The binder covered a mixed surface on a DUF2116 family Zn-ribbon domain-containing protein from Rikenellaceae: a helix bearing aromatic side chains, neighbouring strands with hydrophobic faces, and polar loops around them. All structures and binding effects described here were predicted, and none was measured.

Target sequence: MEEENRYCPNCNGLISGRSDKRFCSDSCRTMYNNRIYRERREEVARIDRILKKNHAIIEKLYAMGERRISFVALFGMGFNFDYMTSLRENPDTGSSFIIGCYDYSYIIGNDGTVVIDRKRTTLL

Starting minibinder: MREIYLFVRDYLRENPDVSFQEALKRAQRFAARNGISASEFNRAAAYILRYRQRNGRFDPSDEEIEAMARQ

Modelled complex:
């Protein structure tokens, strides 16, 4: 049994040669790095789809003139409350939050009413 | 309201891999099964979300749940 064995992160094959070698070959290194980048892109894409759906829901409601909707109704349309583009305390109340979804914002009141508004364009 | 807070907290504790959105879906089904009105669920959800927004997660103590239930 060899005293110290190193295994390739890509193929789990034994690495031989220099002690600073991390992959058994350039091909394995490239495949491993490509897989890691794909996995990271897939997570970003998953969240992007959630945020895009949230935006489409709010944009449609706002375009229809709906400024107030219950939590249950919005939730039933498939709105995902786990993801947002910004979050800040409401300075008027100190107990609620102004939540961003791209160019829209919303506030969830104590009774579960969601109030939708359009963000002001700023240079920040 | 207490029943909903307990349900969501306990579900998230028992299922660490579940998303918050899924926990809310489960809580809505729980509320429906137990005759809890949509209005009561809406109010509870508002406080759950606010707590999570302020604290980064929804893991209140029993004392905090009692305080939330008095709202």
């Amino acid at each position: 049994m060899e005293e110290e064995n190193r295994y390739c992160p890509n193929c789990n094959g034994l690495i031989s040669g220099r002690s600073d070698k991390r992959f058994c070959s350039d091909s394995c290194r490239t495949m491993y790095n490509n897989r890691i980048y794909r996995e990271r892109r897939e997570e970003v894409a998953r969240i992007d789809r959630i945020l895009k759906k949230n935006h489409a829901i709010i944009e449609k409601l706002y375009a229809m003139g709906e400024r107030r909707i219950s939590f249950v109704a919005l939730f039933g349309m498939g709105f995902n409350f786990d993801y947002m583009t910004s979050l800040r305390e409401n300075p008027d109340t100190g107990s609620s939050f102004i939540i961003g979804c791209y160019d829209y914002s919303y506030i969830i009141g104590n009774d579960g009413t969601v109030v939708i508004d359009r963000k002001r364009t700023t240079l920040l | 309201m207490r029943e909903i807070y307990l349900f969501v907290r306990d579900y998230l504790r028992e299922n660490p891999d579940v998303s918050f959105q899924e926990a809310l879906k489960r809580a809505q089904r729980f509320a429906a099964r137990n005759g809890i009105s949509a209005s009561e669920f809406n109010r509870a959800a508002a406080y759950i979300l606010r707590y999570r927004q302020r604290n980064g997660r929804f893991d209140p103590s029993d004392e905090e749940i009692e305080a939330m239930a008095r709202q």

Binder helix 2 lay against target Phe75 and the loop running to Asp82. Binder helix 3 crossed target Phe71 and Val72, passed Asn110, and reached Leu87, Glu89 and Phe97. Below, residues numbered under 70 belong to the binder and the rest to the target.

## Design 1: position 25

Lys25 to His gave a far worse predicted binder. The helix 2 lysine had rested on target Phe75. The variant could not be placed reliably, so no contacts explained the drop, and the starting design was kept.

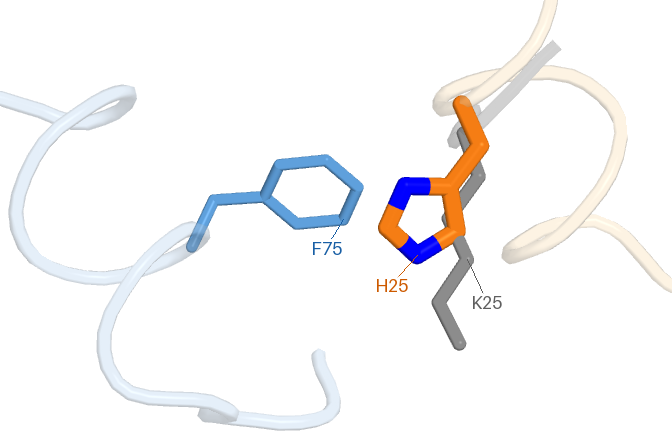
Lys25 to His beside target Phe75, with the old side chain gray, the new one orange and the target blue. These views use one predicted model apiece and draw its polar contacts as dashes; a bond that most other predictions lack is treated as absent in the text.

## Design 2: position 54

Changing Arg54 to Met sharply decreased predicted affinity and left no dependable pose. The helix 3 arginine had formed a salt bridge with target Glu89, hydrogen-bonded to the Gly94 backbone and leaned on Phe97. Methionine can supply only packing, so the polar interactions probably mattered.

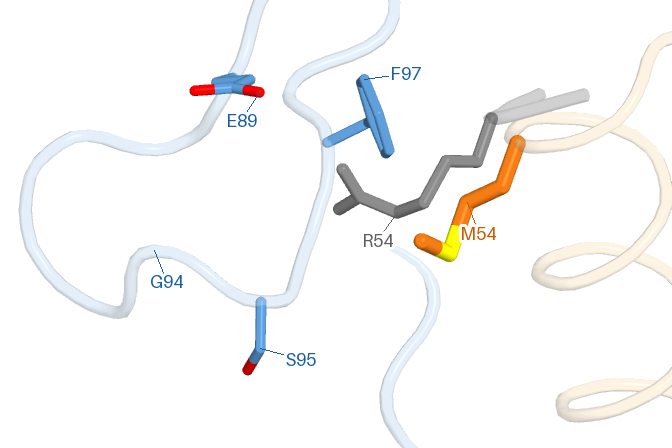
Arg54 to Met near target Glu89, Gly94 and Phe97.

## Design 3: positions 47 and 53

Tyr47 to His with Gln53 to Leu had the predicted advantage over the starting design. His47 stayed against target Asn110 and added a hydrogen bond to its backbone. Leu53 kept glutamine's contacts with Leu87 and Phe97 and also reached Met84 and Ile99, natural neighbours for a nonpolar side chain. Either mutation could have been responsible, and both were carried forward.

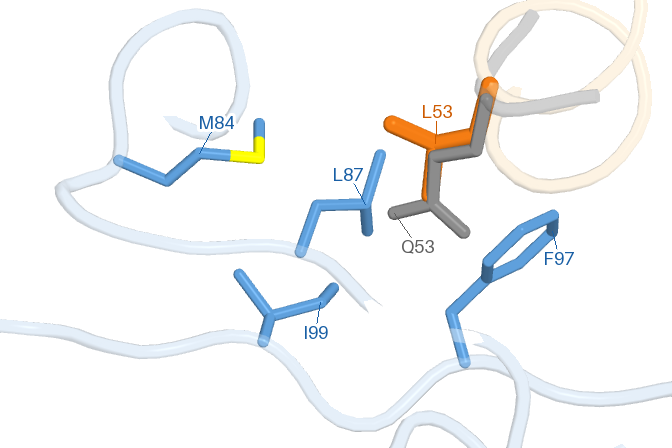
Gln53 to Leu among target Met84, Leu87, Phe97 and Ile99.

## Design 4: positions 6, 25, 42 and 52

Leu6 to Arg, Lys25 to His, Asn42 to Ala and Arg52 to Phe together seemed neutral for modelled binding and were not kept. Position 6, in helix 1, had no steady target contact, and this time His25 sat on Phe75. Ala42 lost hydrogen bonds to the target backbone, and Phe52 lost the Asp82 salt bridge. New bonds from the helix 2 backbone to Asp82 may have compensated.

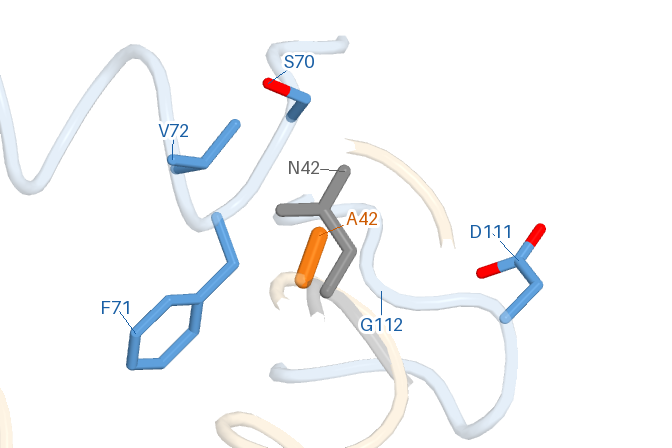
Asn42 to Ala beside target Phe71 and Val72.

## Design 5: positions 21, 43, 50 and 54

For Gln21 to Phe, Arg43 to Glu, Arg50 to Lys and Arg54 to Lys, predicted binding was far lower. Phe21 could not reproduce glutamine's hydrogen bonds to the backbone of target Phe79 and Phe81, and Glu43 put a like charge beside Asp111. Both lysines lost bonds to the Ser95 backbone, and Lys54, though positive, missed Glu89. Any of these could have contributed.

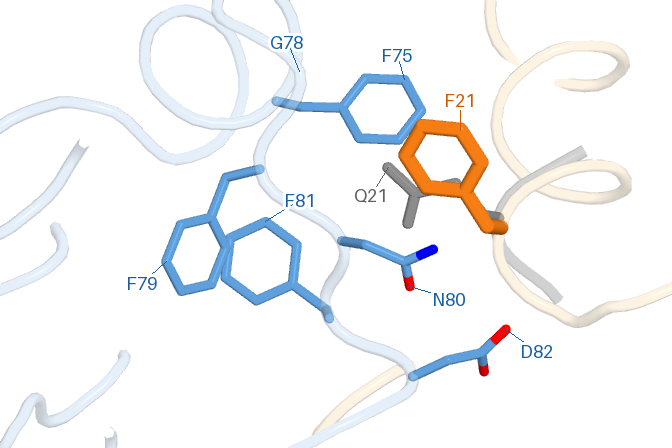
Gln21 to Phe beside target Phe75 and the loop from Gly78 to Asp82.

## Design 6: positions 21 and 41 to 43

Gln21 to Arg, Phe41 to Leu, Asn42 to Tyr and Arg43 to Asn made a much worse predicted binder, with no trustworthy pose. Gln21 and Asn42 had both bonded to the target backbone, while Phe41 touched Val72 and Arg43 touched Asp111. Bulkier replacements for the two amides may have fitted poorly, but no mutation was isolated.

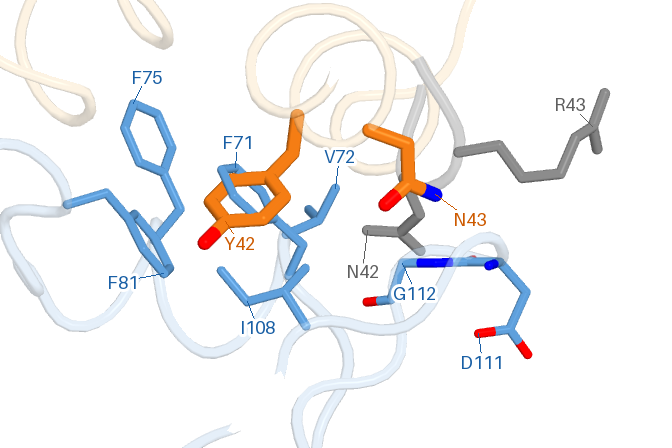
Asn42 to Tyr and Arg43 to Asn, laid onto the earlier pose, near target Phe71, Val72 and Asp111.

## Design 7: position 49

Changing Leu49 to Ile increased predicted affinity, and the mutation was kept. Both isomers, midway along helix 3, nestled against target Phe71, Phe81 and Ile108. Elsewhere, the Phe20 backbone gained a bond to Asp82, and Leu24 left Phe71. Isoleucine's branching may fit this hydrophobic patch better, though its unchanged partners did not show why.

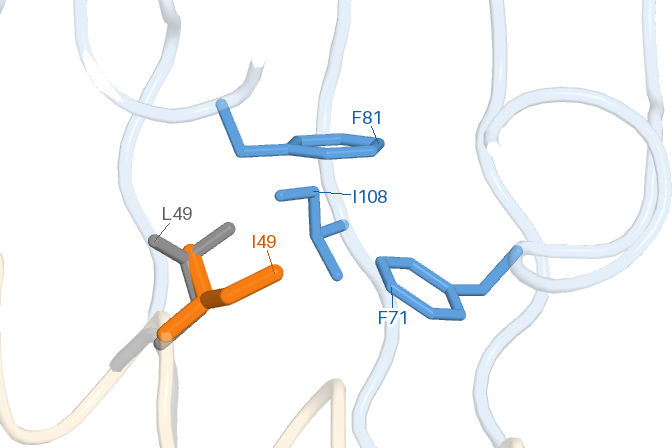
Leu49 to Ile against target Phe71, Phe81 and Ile108.

## Design 8: position 43

Arg43 to His roughly tied with the best design so far in predicted binding, so arginine stayed. It had lain against target Asp111, whereas histidine only grazed that loop, suggesting that the contact contributed little.

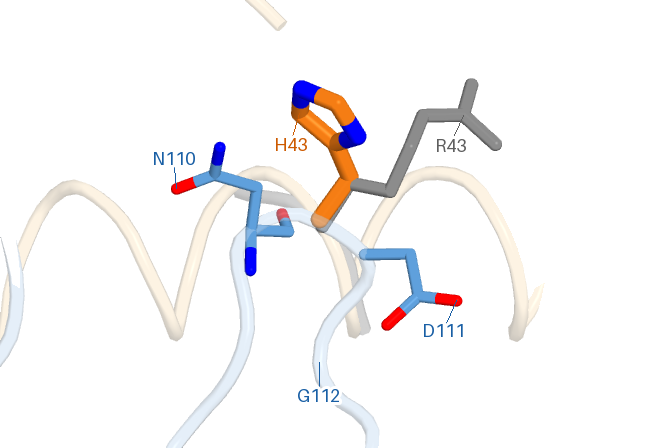
Arg43 to His near target Asn110, Asp111 and Gly112.

## Design 9: positions 41, 42, 46 and 47

Phe41 to Val, Asn42 to Leu, Ala46 to His and His47 to Ala seemed to hurt modelled binding badly, and no reliable pose emerged. The set removed an aromatic ring from target Phe71 and Val72, along with side chains bonding to Val72 and Asn110. His46 may also have crowded the Ile108 to Gly112 segment, which alanine had just brushed.

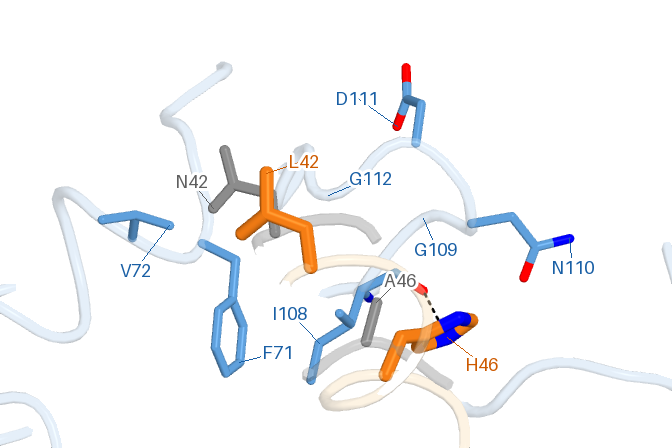
Asn42 to Leu and Ala46 to His near target Phe71, Val72 and Ile108 to Gly112.

## Design 10: position 38

For Ala38 to Leu, predicted binding was steady, and alanine stayed. The longer side chain, early in helix 3, turned a glancing contact with target Val72 into real packing, apparently without benefit.

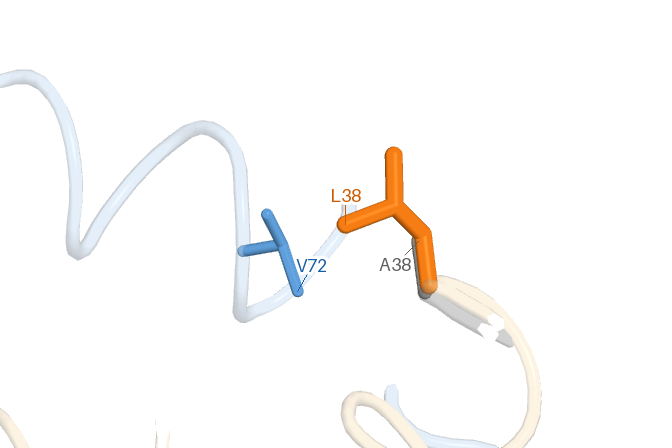
Ala38 to Leu beside target Val72.

## Design 11: positions 25, 38, 42 and 50

Lys25 to His, Ala38 to Glu, Asn42 to Ser and Arg50 to Asn gave a better predicted binder, and all four were carried forward. His25 stayed on target Phe75, Glu38 lay against Val72, and the smaller Ser42 preserved the bond to Val72's backbone. Asn50 gave up Ser95 and Ser96, kept the bond to Ile108's backbone and added one to Asn110. Phe41 also reached Phe75, and Ala46 met Asn110. Shorter polar side chains may have let helix 3 settle closer, but no single mutation could be credited.

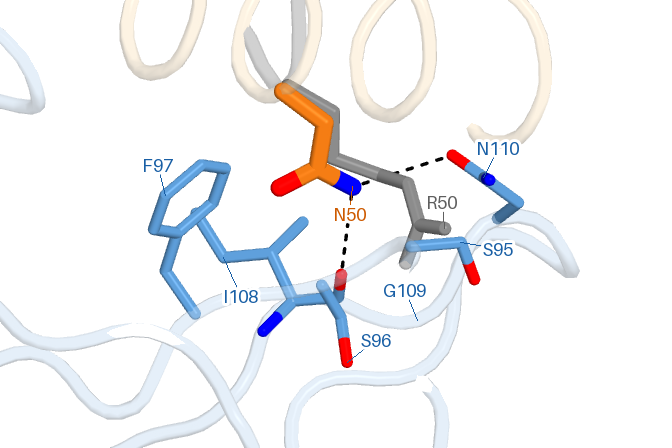
Arg50 to Asn near target Ser95, Ile108 and Asn110.

## Design 12: positions 20 and 47

Changing Phe20 to Asn and His47 to Tyr did not appreciably alter predicted affinity, and neither was kept. The backbone bond to target Asp82 shifted from position 20 to Gln21, plausibly an even trade, and tyrosine rested on Asn110 as histidine had.

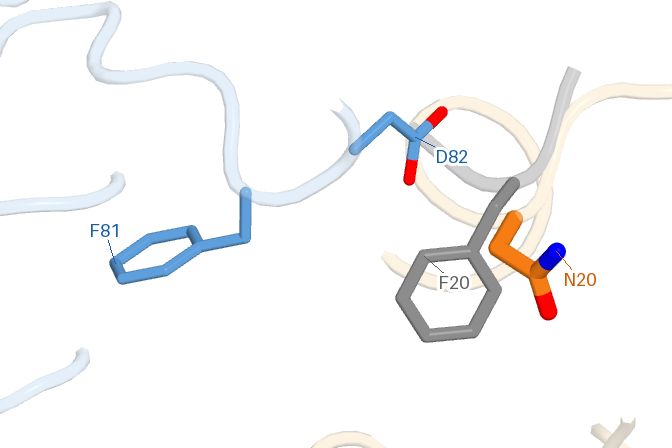
Phe20 to Asn beside target Phe81 and Asp82.

## Design 13: positions 21, 38, 45 and 54

Against Gln21 to His, Glu38 to Gln, Ala45 to Ile and Arg54 to Asn, the best design so far held the predicted advantage. All four positions kept their packing partners. However, His21 lost the bonds to target Phe79 and Phe81, Asn54 lost Glu89 and Gly94, and Arg52 parted from Asp82. These polar losses offered a likely explanation.

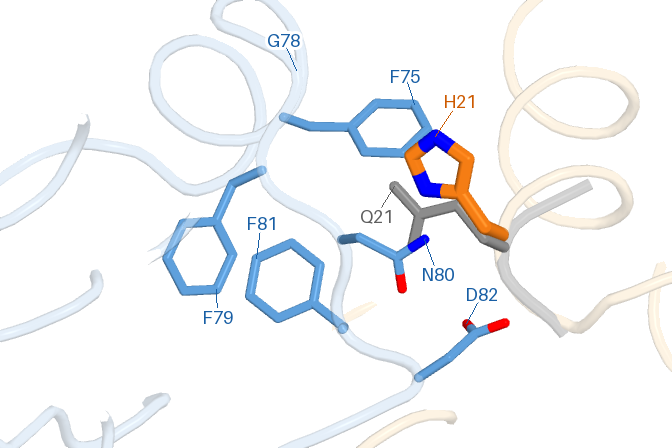
Gln21 to His near target Phe75, Phe79, Asn80 and Phe81.

## Design 14: positions 25 and 49

His25 to Asn with Ile49 to Val looked neutral for computed binding and was not kept. Asn25 still touched target Phe75. Valine, one carbon shorter, lost Phe81 but held Phe71 and Ile108, which apparently sufficed.

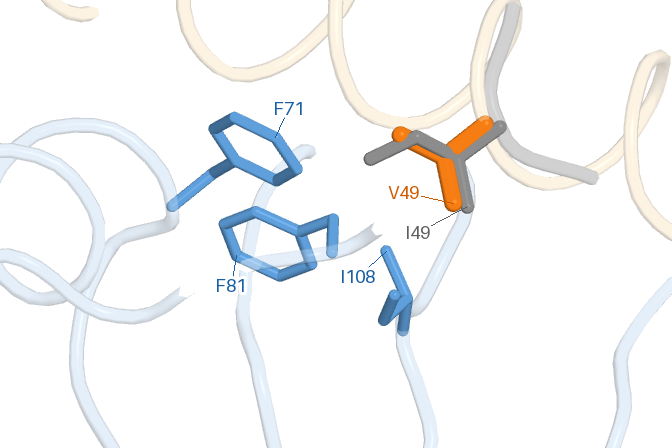
Ile49 to Val against target Phe71, Phe81 and Ile108.

## Design 15: position 53

For Leu53 to Asp, predicted binding held steady, and leucine stayed. Aspartate lost target Met84 and Ile99 but still touched Leu87 and Phe97. A charge among hydrophobic residues is usually costly, so this position may be partly exposed to solvent.

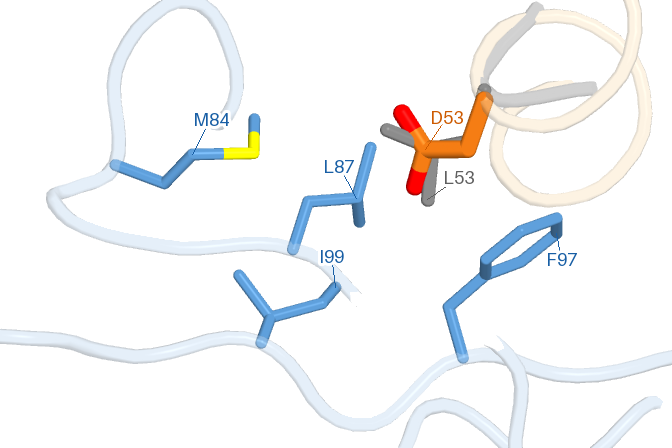
Leu53 to Asp among target Met84, Leu87, Phe97 and Ile99.

## Design 16: positions 42 and 49

Ser42 to Ala with Ile49 to Val brought no real change in predicted binding and was not kept. Ala42 lost the bond to target Val72, which thus seemed dispensable. Val49 again fell short of Phe81, but Leu24 now touched that ring, perhaps compensating.

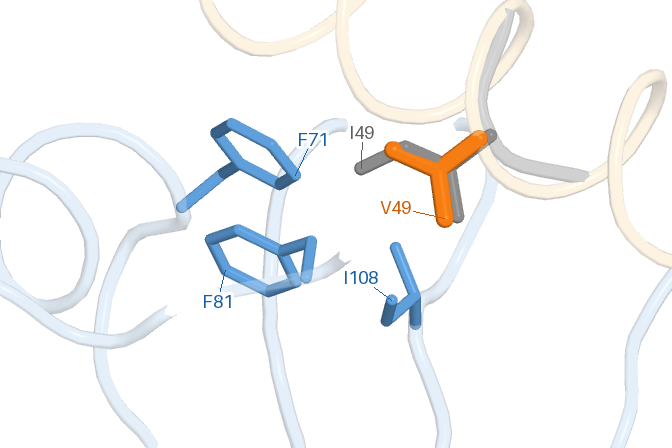
Ile49 to Val beside target Phe71, Phe81 and Ile108.

## Design 17: positions 25, 38, 42 and 53

Changing His25 to Asp, Glu38 to Pro, Ser42 to Pro and Leu53 to Val greatly decreased predicted affinity. Asp25 scarcely reached target Phe75, Pro38 left Val72, Pro42 lost serine's hydrogen bond, and Val53 lost Met84 and Ile99. Phe41 also slipped off Val72 and Phe75. Proline lacks a backbone NH, so the pair may have distorted helix 3.

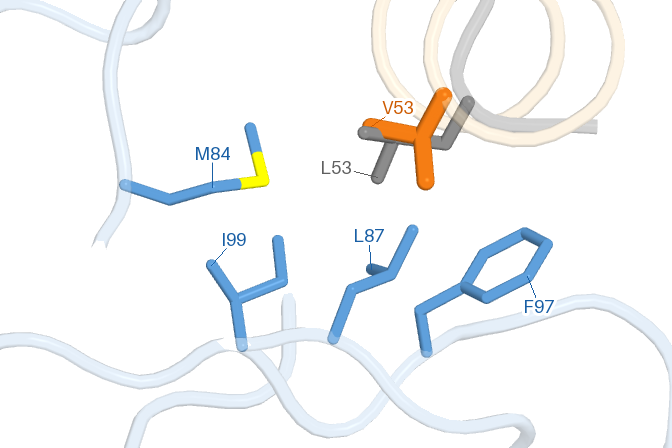
Leu53 to Val among target Met84, Leu87, Phe97 and Ile99.

## Design 18: positions 38 and 47

Glu38 to Pro with His47 to Arg came out about level with the best design so far in predicted binding and was not kept. Arg47 lay against target Asn110 and bonded to its backbone, while Pro38 merely skimmed Val72. Proline was tolerated here, suggesting that the previous design's drop involved its other mutations.

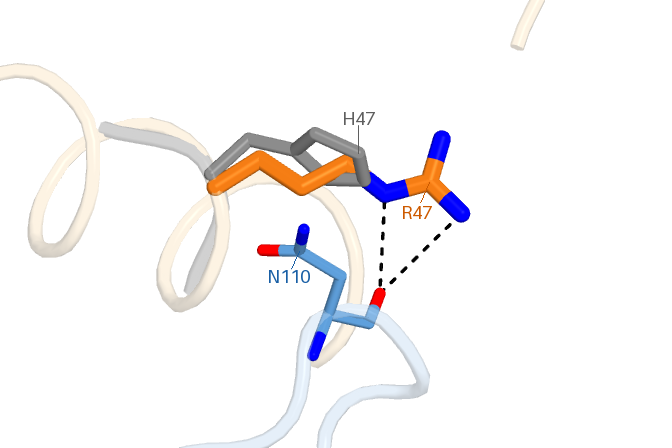
His47 to Arg beside target Asn110.

## What the predictions favor

The best overall was design 11, predicted to bind far better than the start. It carried Lys25 to His, Ala38 to Glu, Asn42 to Ser, Tyr47 to His, Leu49 to Ile, Arg50 to Asn and Gln53 to Leu.

Final sequence: MREIYLFVRDYLRENPDVSFQEALHRAQRFAARNGISESEFSRAAAHIINYRLRNGRFDPSDEEIEAMARQ

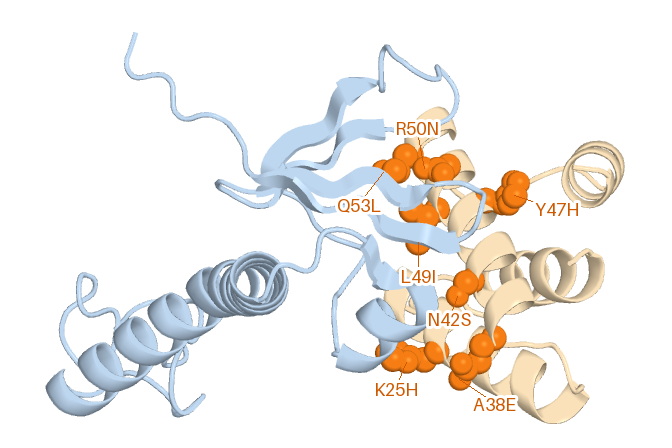
The final complex, with the target pale blue, the binder pale orange and the mutated side chains as orange spheres.

The predictions favor a hydrophobic centre with polar anchors on either side. Binder Phe41 covered target Phe71, Val72 and Phe75, while position 49 preferred isoleucine to leucine and tolerated valine. The likely anchors were Arg54, pairing with target Glu89, and Gln21, whose amide bonded to the loop backbone, although Gln21 and Phe41 were only ever replaced alongside other residues. Short polar side chains at 42 and 50 were favored as part of a group, and positions 38, 43, 47 and 53 accepted quite different chemistry.

The predictions argue against replacing Arg54 or Gln21 and, more tentatively, against shrinking Phe41 or putting bulk or proline at 42. They also favor judging each mutation in context, since His25 was very damaging alone in the starting design yet belonged to the best one.